A tryptophan on a helix lies beside a strand of our target, an alpha/beta fold hydrolase from Carnobacterium. A 69-residue minibinder starts out resting against that tryptophan and pairing backbones with the strand.

Target: MTINYEFPTPTLISVNGVELEVFEAGQKNWGRPIVLCHGWPEHAFSWRYQVTPLVEAGYHVIIPNQRGYGESSRPKEVIKYDIEHLTGDLVALLDHYQYKDAIFMGHDWGANVVWSMALLYPERVSKMINLSLPYQDRGETLA

Starting binder: SPYEELPVRLTRDGALRIILPDQPVFVNIHADRRGRVTVTAIDDRGRVRSEAARLVDGIADIVVRLPRN

All structures and effects on binding here are computed, not measured. Each variant is compared with the incumbent, the best design so far, and its changes are kept only if it comes out ahead. Target residues are labelled as such; all others are the binder's.

## Variant 1

Q: G14 hydrogen-bonds through its backbone to target Q50, and H30 touches target S132. Would ordering G14R+H30R give me a better binder?

A: Yes, a better one is predicted, and it becomes the incumbent. R14 keeps the bond, reaches target Y49, L133 and Q136, and bonds to target P134's backbone. R30 adds target W109. Longer side chains probably cover more surface, though neither change is tested alone.

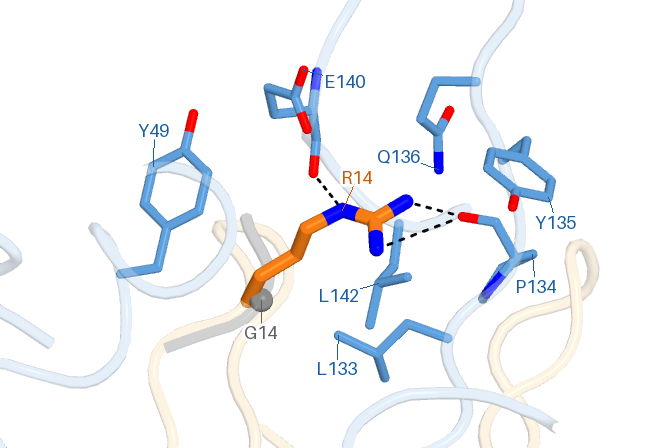
G14R near target Y49, L133, P134 and Q136, with the old side chain gray, the new one orange and target residues blue. Each close-up shows one of several predicted models, with close polar atoms joined by dashes; the text goes by what most predictions agree on, which may be fewer bonds.

## Variant 2

Q: A15 touches target I3, and R33 target P134. What does A15R+R33E do to binding?

A: It strengthens predicted binding, so both changes carry forward. R15 has no lasting contact, while E33 adds target Q136. The binder repositions, costing R14 several contacts, but E4 gains a salt bridge to target R32 and a hydrogen bond to target Y59, which may explain the gain.

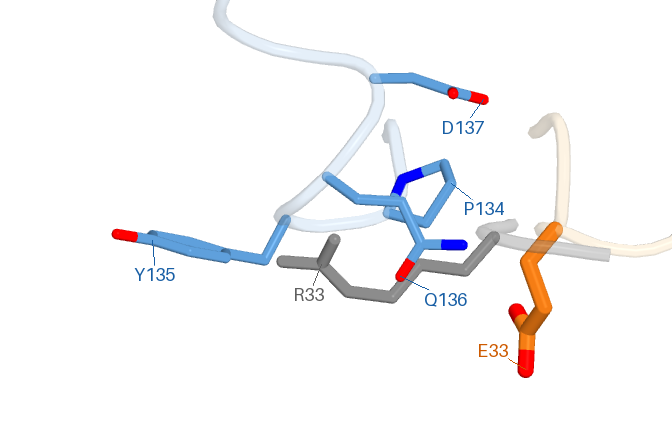
R33E beside target P134 and Q136.

## Variant 3

Q: V8 rests against target L131, while L55 has no lasting contact. Is V8L+L55M a weaker or stronger partner?

A: Far weaker, the model suggests, with no reliable placement. Leucine may crowd target L131 or suit the strand less than β-branched valine, though L55M could contribute.

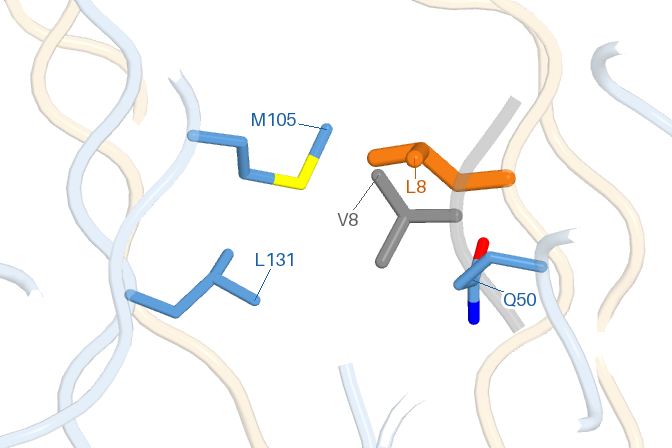
V8L near target M105 and L131.

## Variant 4

Q: E4 forms salt bridges with target R32 and K127 and bonds to target Y59; R15 makes no lasting contact. Would E4D+R15L be an improvement?

A: No, it is predicted to be far worse. The binder moves, D4 retains only target R32, and L15 grazes target L131 and S132. Aspartate keeps the charge but may lack the reach.

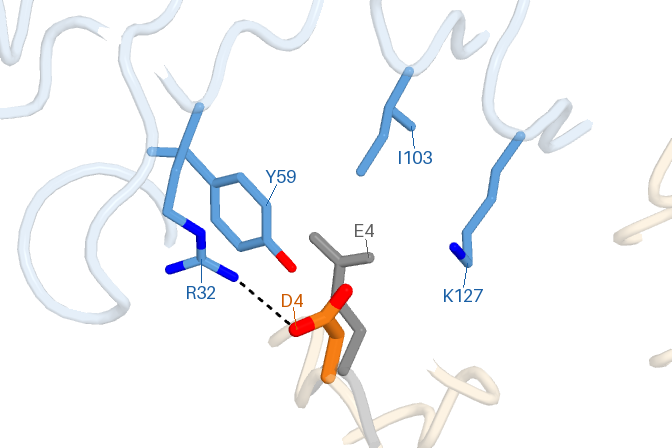
E4D among target R32, Y59 and K127.

## Variant 5

Q: Q23's backbone bonds to target K127. I29 touches target I129 and L131 and pairs backbones with target N130 and S132. What does Q23E+I29S do?

A: It greatly weakens predicted binding, leaving the placement uncertain. Small, polar serine probably leaves the target's hydrophobic strand residues uncovered.

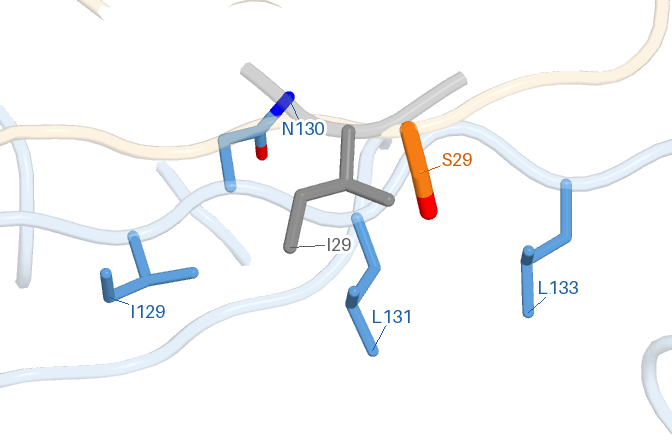
I29S by target I129 and L131, overlaid on the earlier pose.

## Variant 6

Q: R12 grazes target E140, and R30 touches target S132. Is R12L+R30T weaker or stronger?

A: Much weaker, by prediction. L12 finds no lasting partner, and T30 still touches target S132. The binder shifts, and E4 and Q23 lose their bonds to target K127. The local contacts don't show which change is responsible.

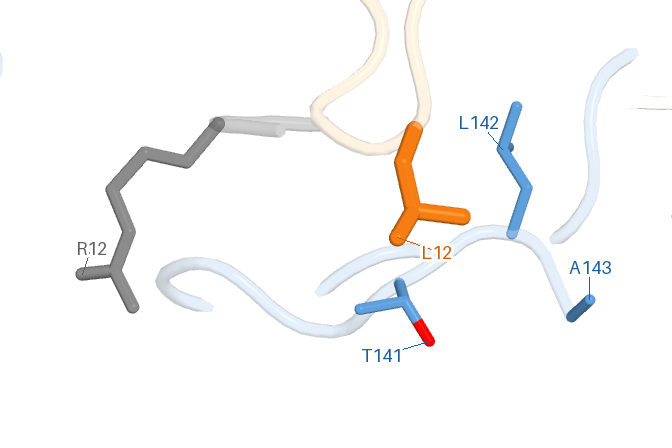
R12L near target T141, L142 and A143, with the old binder overlaid on the new pose.

## Variant 7

Q: V8 sits against target L131, and P21's backbone bonds to target K127. Should I order V8M+P21K?

A: No, the prediction is far worse, with no dependable pose. Another longer residue at position 8 hints at limited room, although losing proline's rigidity may also matter.

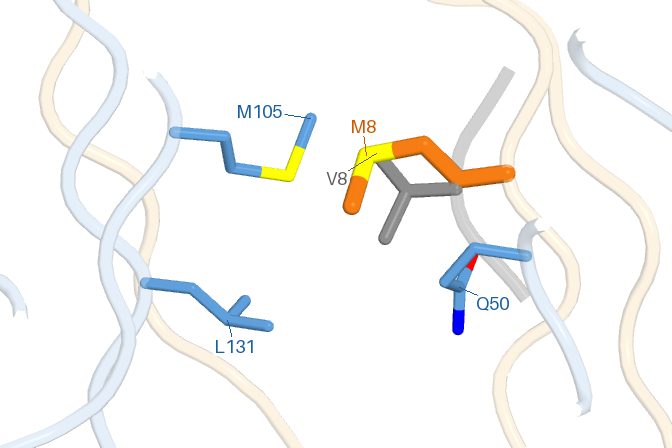
V8M near target M105 and L131.

## Variant 8

Q: V25 touches target K127 and pairs backbones with target M128; E33 touches target P134 and Q136. What does V25L+E33V do?

A: It sharply weakens computed binding. L25 keeps only the pairing, and V33 only target P134. As the binder moves, R14 regains contacts but E4 loses target R32 and Y59, perhaps a poor trade.

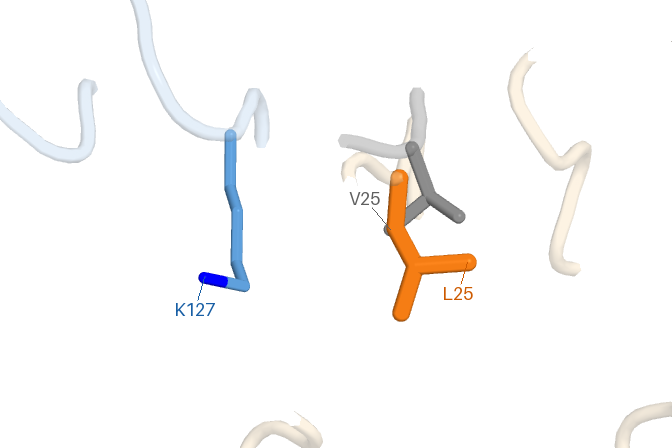
V25L beside target K127.

## Variant 9

Q: Q23's backbone bonds to target K127, and P24 brushes target S126. Is Q23R+P24A a weaker or stronger partner?

A: Stronger, the model suggests, and it becomes the incumbent. R23 has no lasting contact and E4 loses target Y59, but the backbones of D22 and A24 now bond to target K127. Removing proline may let the loop settle around that lysine.

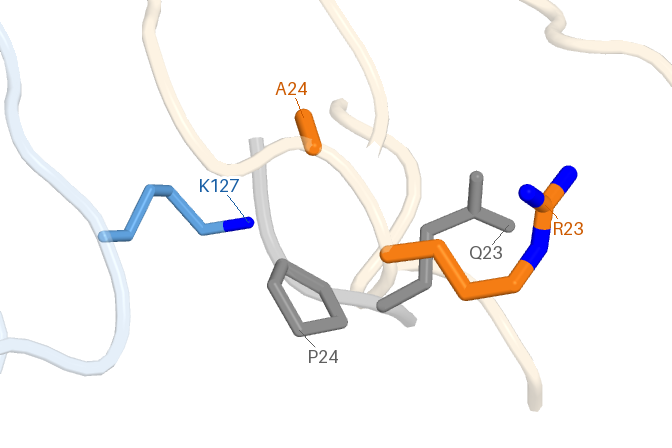
Q23R+P24A near target K127, with the old binder overlaid on the new pose.

## Variant 10

Q: I29 pairs with the target strand and touches target L131; R30 touches target S132. Would I29V+R30M give me a better binder?

A: No, an equivalent one is predicted, so the incumbent stays. The contacts persist. Valine preserves β-branching, and methionine's long chain may stand in for arginine's.

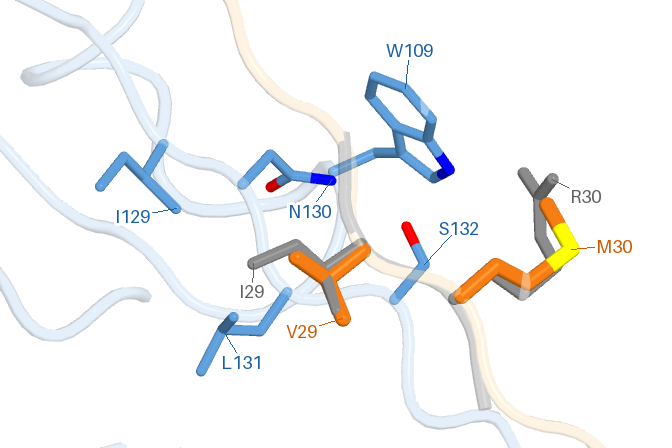
I29V+R30M near target W109, L131 and S132.

## Variant 11

Q: L6 lies against target M105 and I129, and I29 pairs with target N130 and S132. What does L6Y+I29P do?

A: It severely weakens predicted binding, and no trustworthy pose emerges. Proline lacks the backbone NH that strand pairing uses, and tyrosine may add crowding.

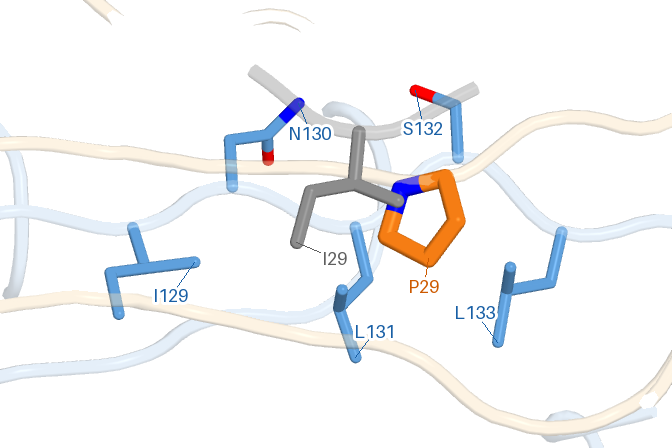
I29P along target I129 to L133, overlaid on the earlier pose.

## Variant 12

Q: L6 touches target M105 and I129, and L10 target L133. Is L6I+L10M weaker or stronger?

A: Weaker, in the prediction. M10 keeps its partner, but I6 has none. The binder shifts, and E4 loses its salt bridges. Variant 17 offers a further test of position 6; these contacts alone don't establish a cause.

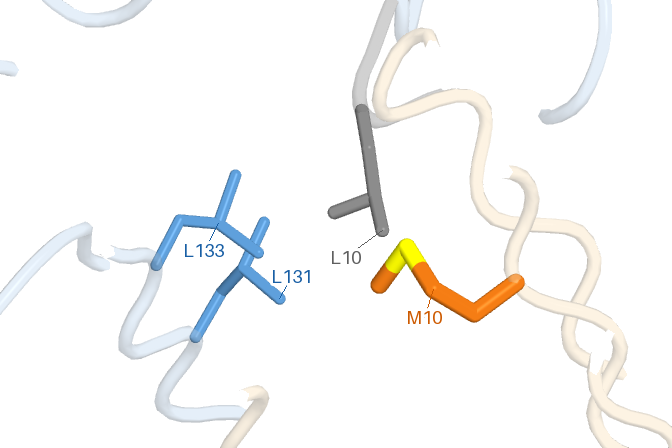
L10M near target L131 and L133, with the old binder overlaid on the new pose.

## Variant 13

Q: The backbones of E5 and D22 bond to target Y59 and K127, respectively. Is E5P+D22E an upgrade?

A: No, it is predicted to be equivalent. Both bonds survive, presumably because they depend little on the side chains.

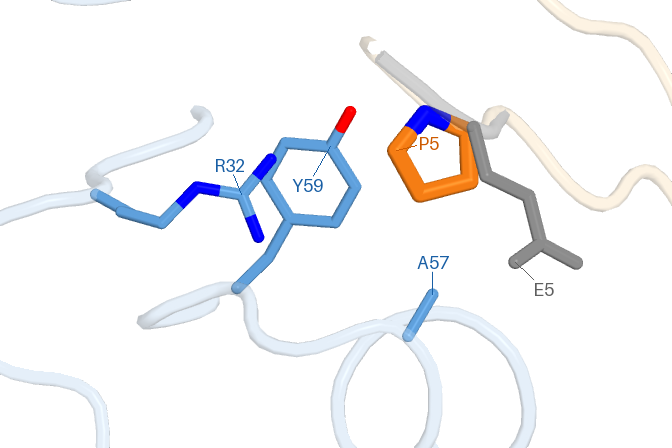
E5P near target R32, A57 and Y59.

## Variant 14

Q: R14 now has no lasting contact, while I29 pairs with the target strand and touches target L131. What does R14S+I29L do?

A: It greatly weakens computed binding, leaving no reliable placement. Since valine was tolerated, position 29 may need β-branching as well as hydrophobicity, though R14S could share the blame.

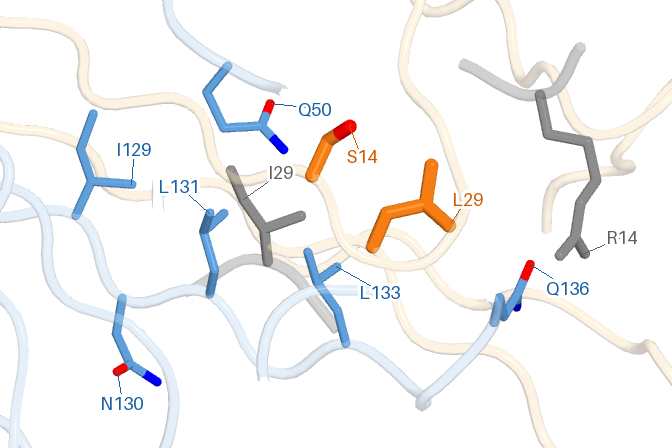
R14S+I29L near target Q50, L131 and L133, overlaid on the earlier pose.

## Variant 15

Q: R9 bonds to target N4's backbone and, through its own backbone, to target Q50; R12 brushes target T2 and I3. Is R9Q+R12E weaker or stronger?

A: Neither, the model suggests. Q9 keeps target Q50 and trades target N4 for Y49, while E12 touches target I3. Positive charge seems dispensable here.

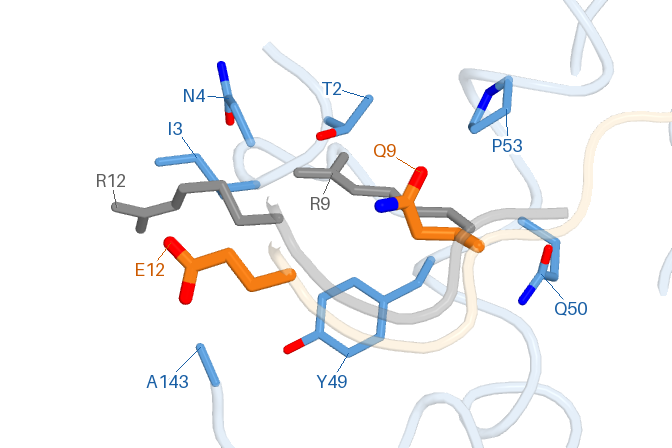
R9Q+R12E near target I3, N4, Y49 and Q50.

## Variant 16

Q: L20 grazes target I129, and R30 touches target S132. Would ordering L20Q+R30P give me a better binder?

A: No, a far worse one is expected, and its pose is uncertain. Proline probably distorts the pairing strand, and glutamine may unsettle the binder's hydrophobic packing.

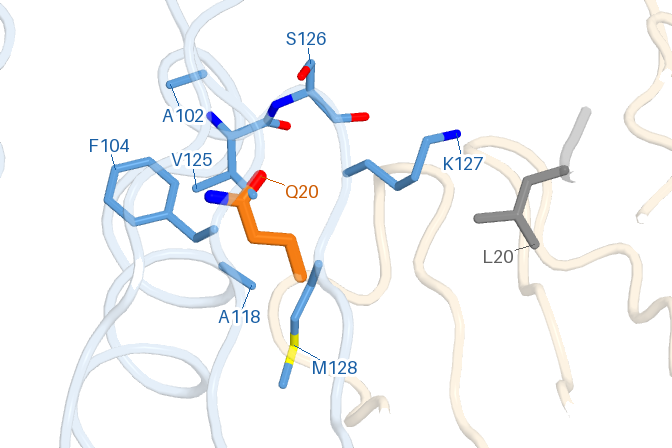
L20Q near target K127 and M128, overlaid on the earlier pose.

## Variant 17

Q: L6 touches target M105 and I129, and P7 target P53, L54 and A57. What does L6A+P7L do?

A: Nothing notable; predicted binding holds steady. Neither new residue keeps a contact, and E4's salt bridges go. However, the binder resettles with L10 and R12 against target L142, which may compensate.

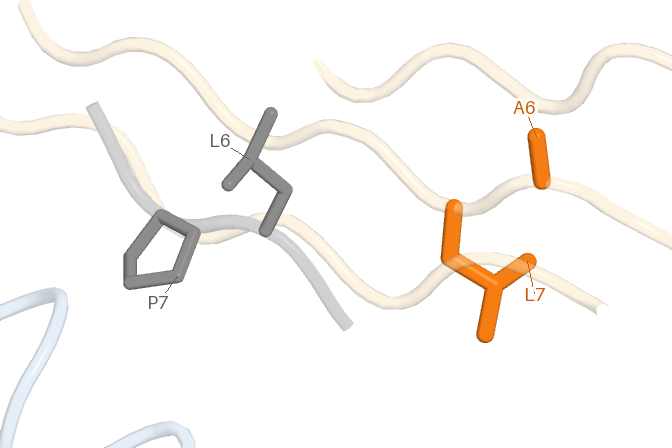
L6A+P7L, with the old binder overlaid on the new pose and no target residue close enough to draw.

## Variant 18

Q: E5's backbone bonds to target Y59, and A31 pairs with target S132. Is E5Q+A31V weaker or stronger?

A: Apparently neither, as modelled. V31 keeps the pairing and adds target L133, P134 and L142. The binder moves, Q5 loses its contact and E4 its salt bridges, so gains and losses may cancel.

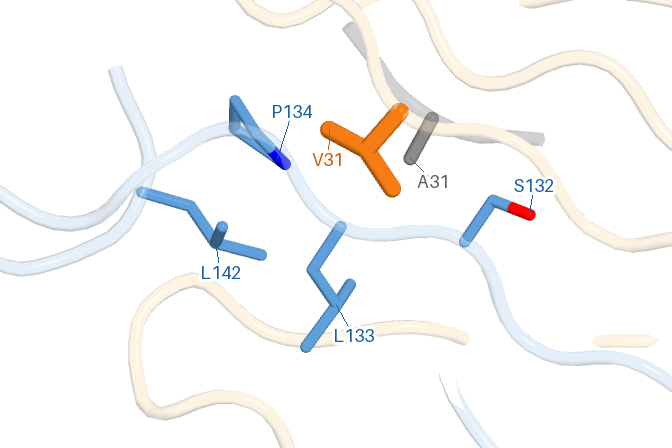
A31V among target S132, L133, P134 and L142.

## What the target wants

The best design is variant 9, carrying G14R+A15R+Q23R+P24A+H30R+R33E. It is predicted to bind far better than the start, with a confidently modelled interface.

Final binder: SPYEELPVRLTRDRRLRIILPDRAVFVNIRADERGRVTVTAIDDRGRVRSEAARLVDGIADIVVRLPRN

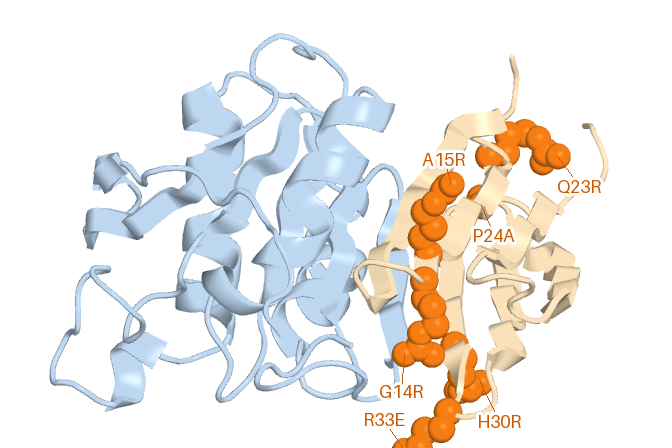
The final complex, with the target pale blue, the binder pale orange and changed side chains as orange spheres.

The predictions favor an unbroken strand in which V25, V27, I29 and A31 pair with target M128, N130 and S132, while F26 covers target W115. They favor β-branched hydrophobic residues near target L131: valine at 8, and isoleucine or valine at 29. Position 30 appears to suit a long side chain, arginine or methionine.

Around target K127, they favor glutamate at 4, which also reaches target R32, and a loop offering backbone hydrogen bonds. L6 and P7 cover hydrophobic surface, but can be exchanged without predicted loss when the binder gains contacts elsewhere. Positions 5, 9 and 22 look tolerant.

Because changes came in pairs, the cautions are inferences: avoid proline at 29 or 30, serine or leucine at 29, longer residues at 8 or 25, and a shorter acid at 4.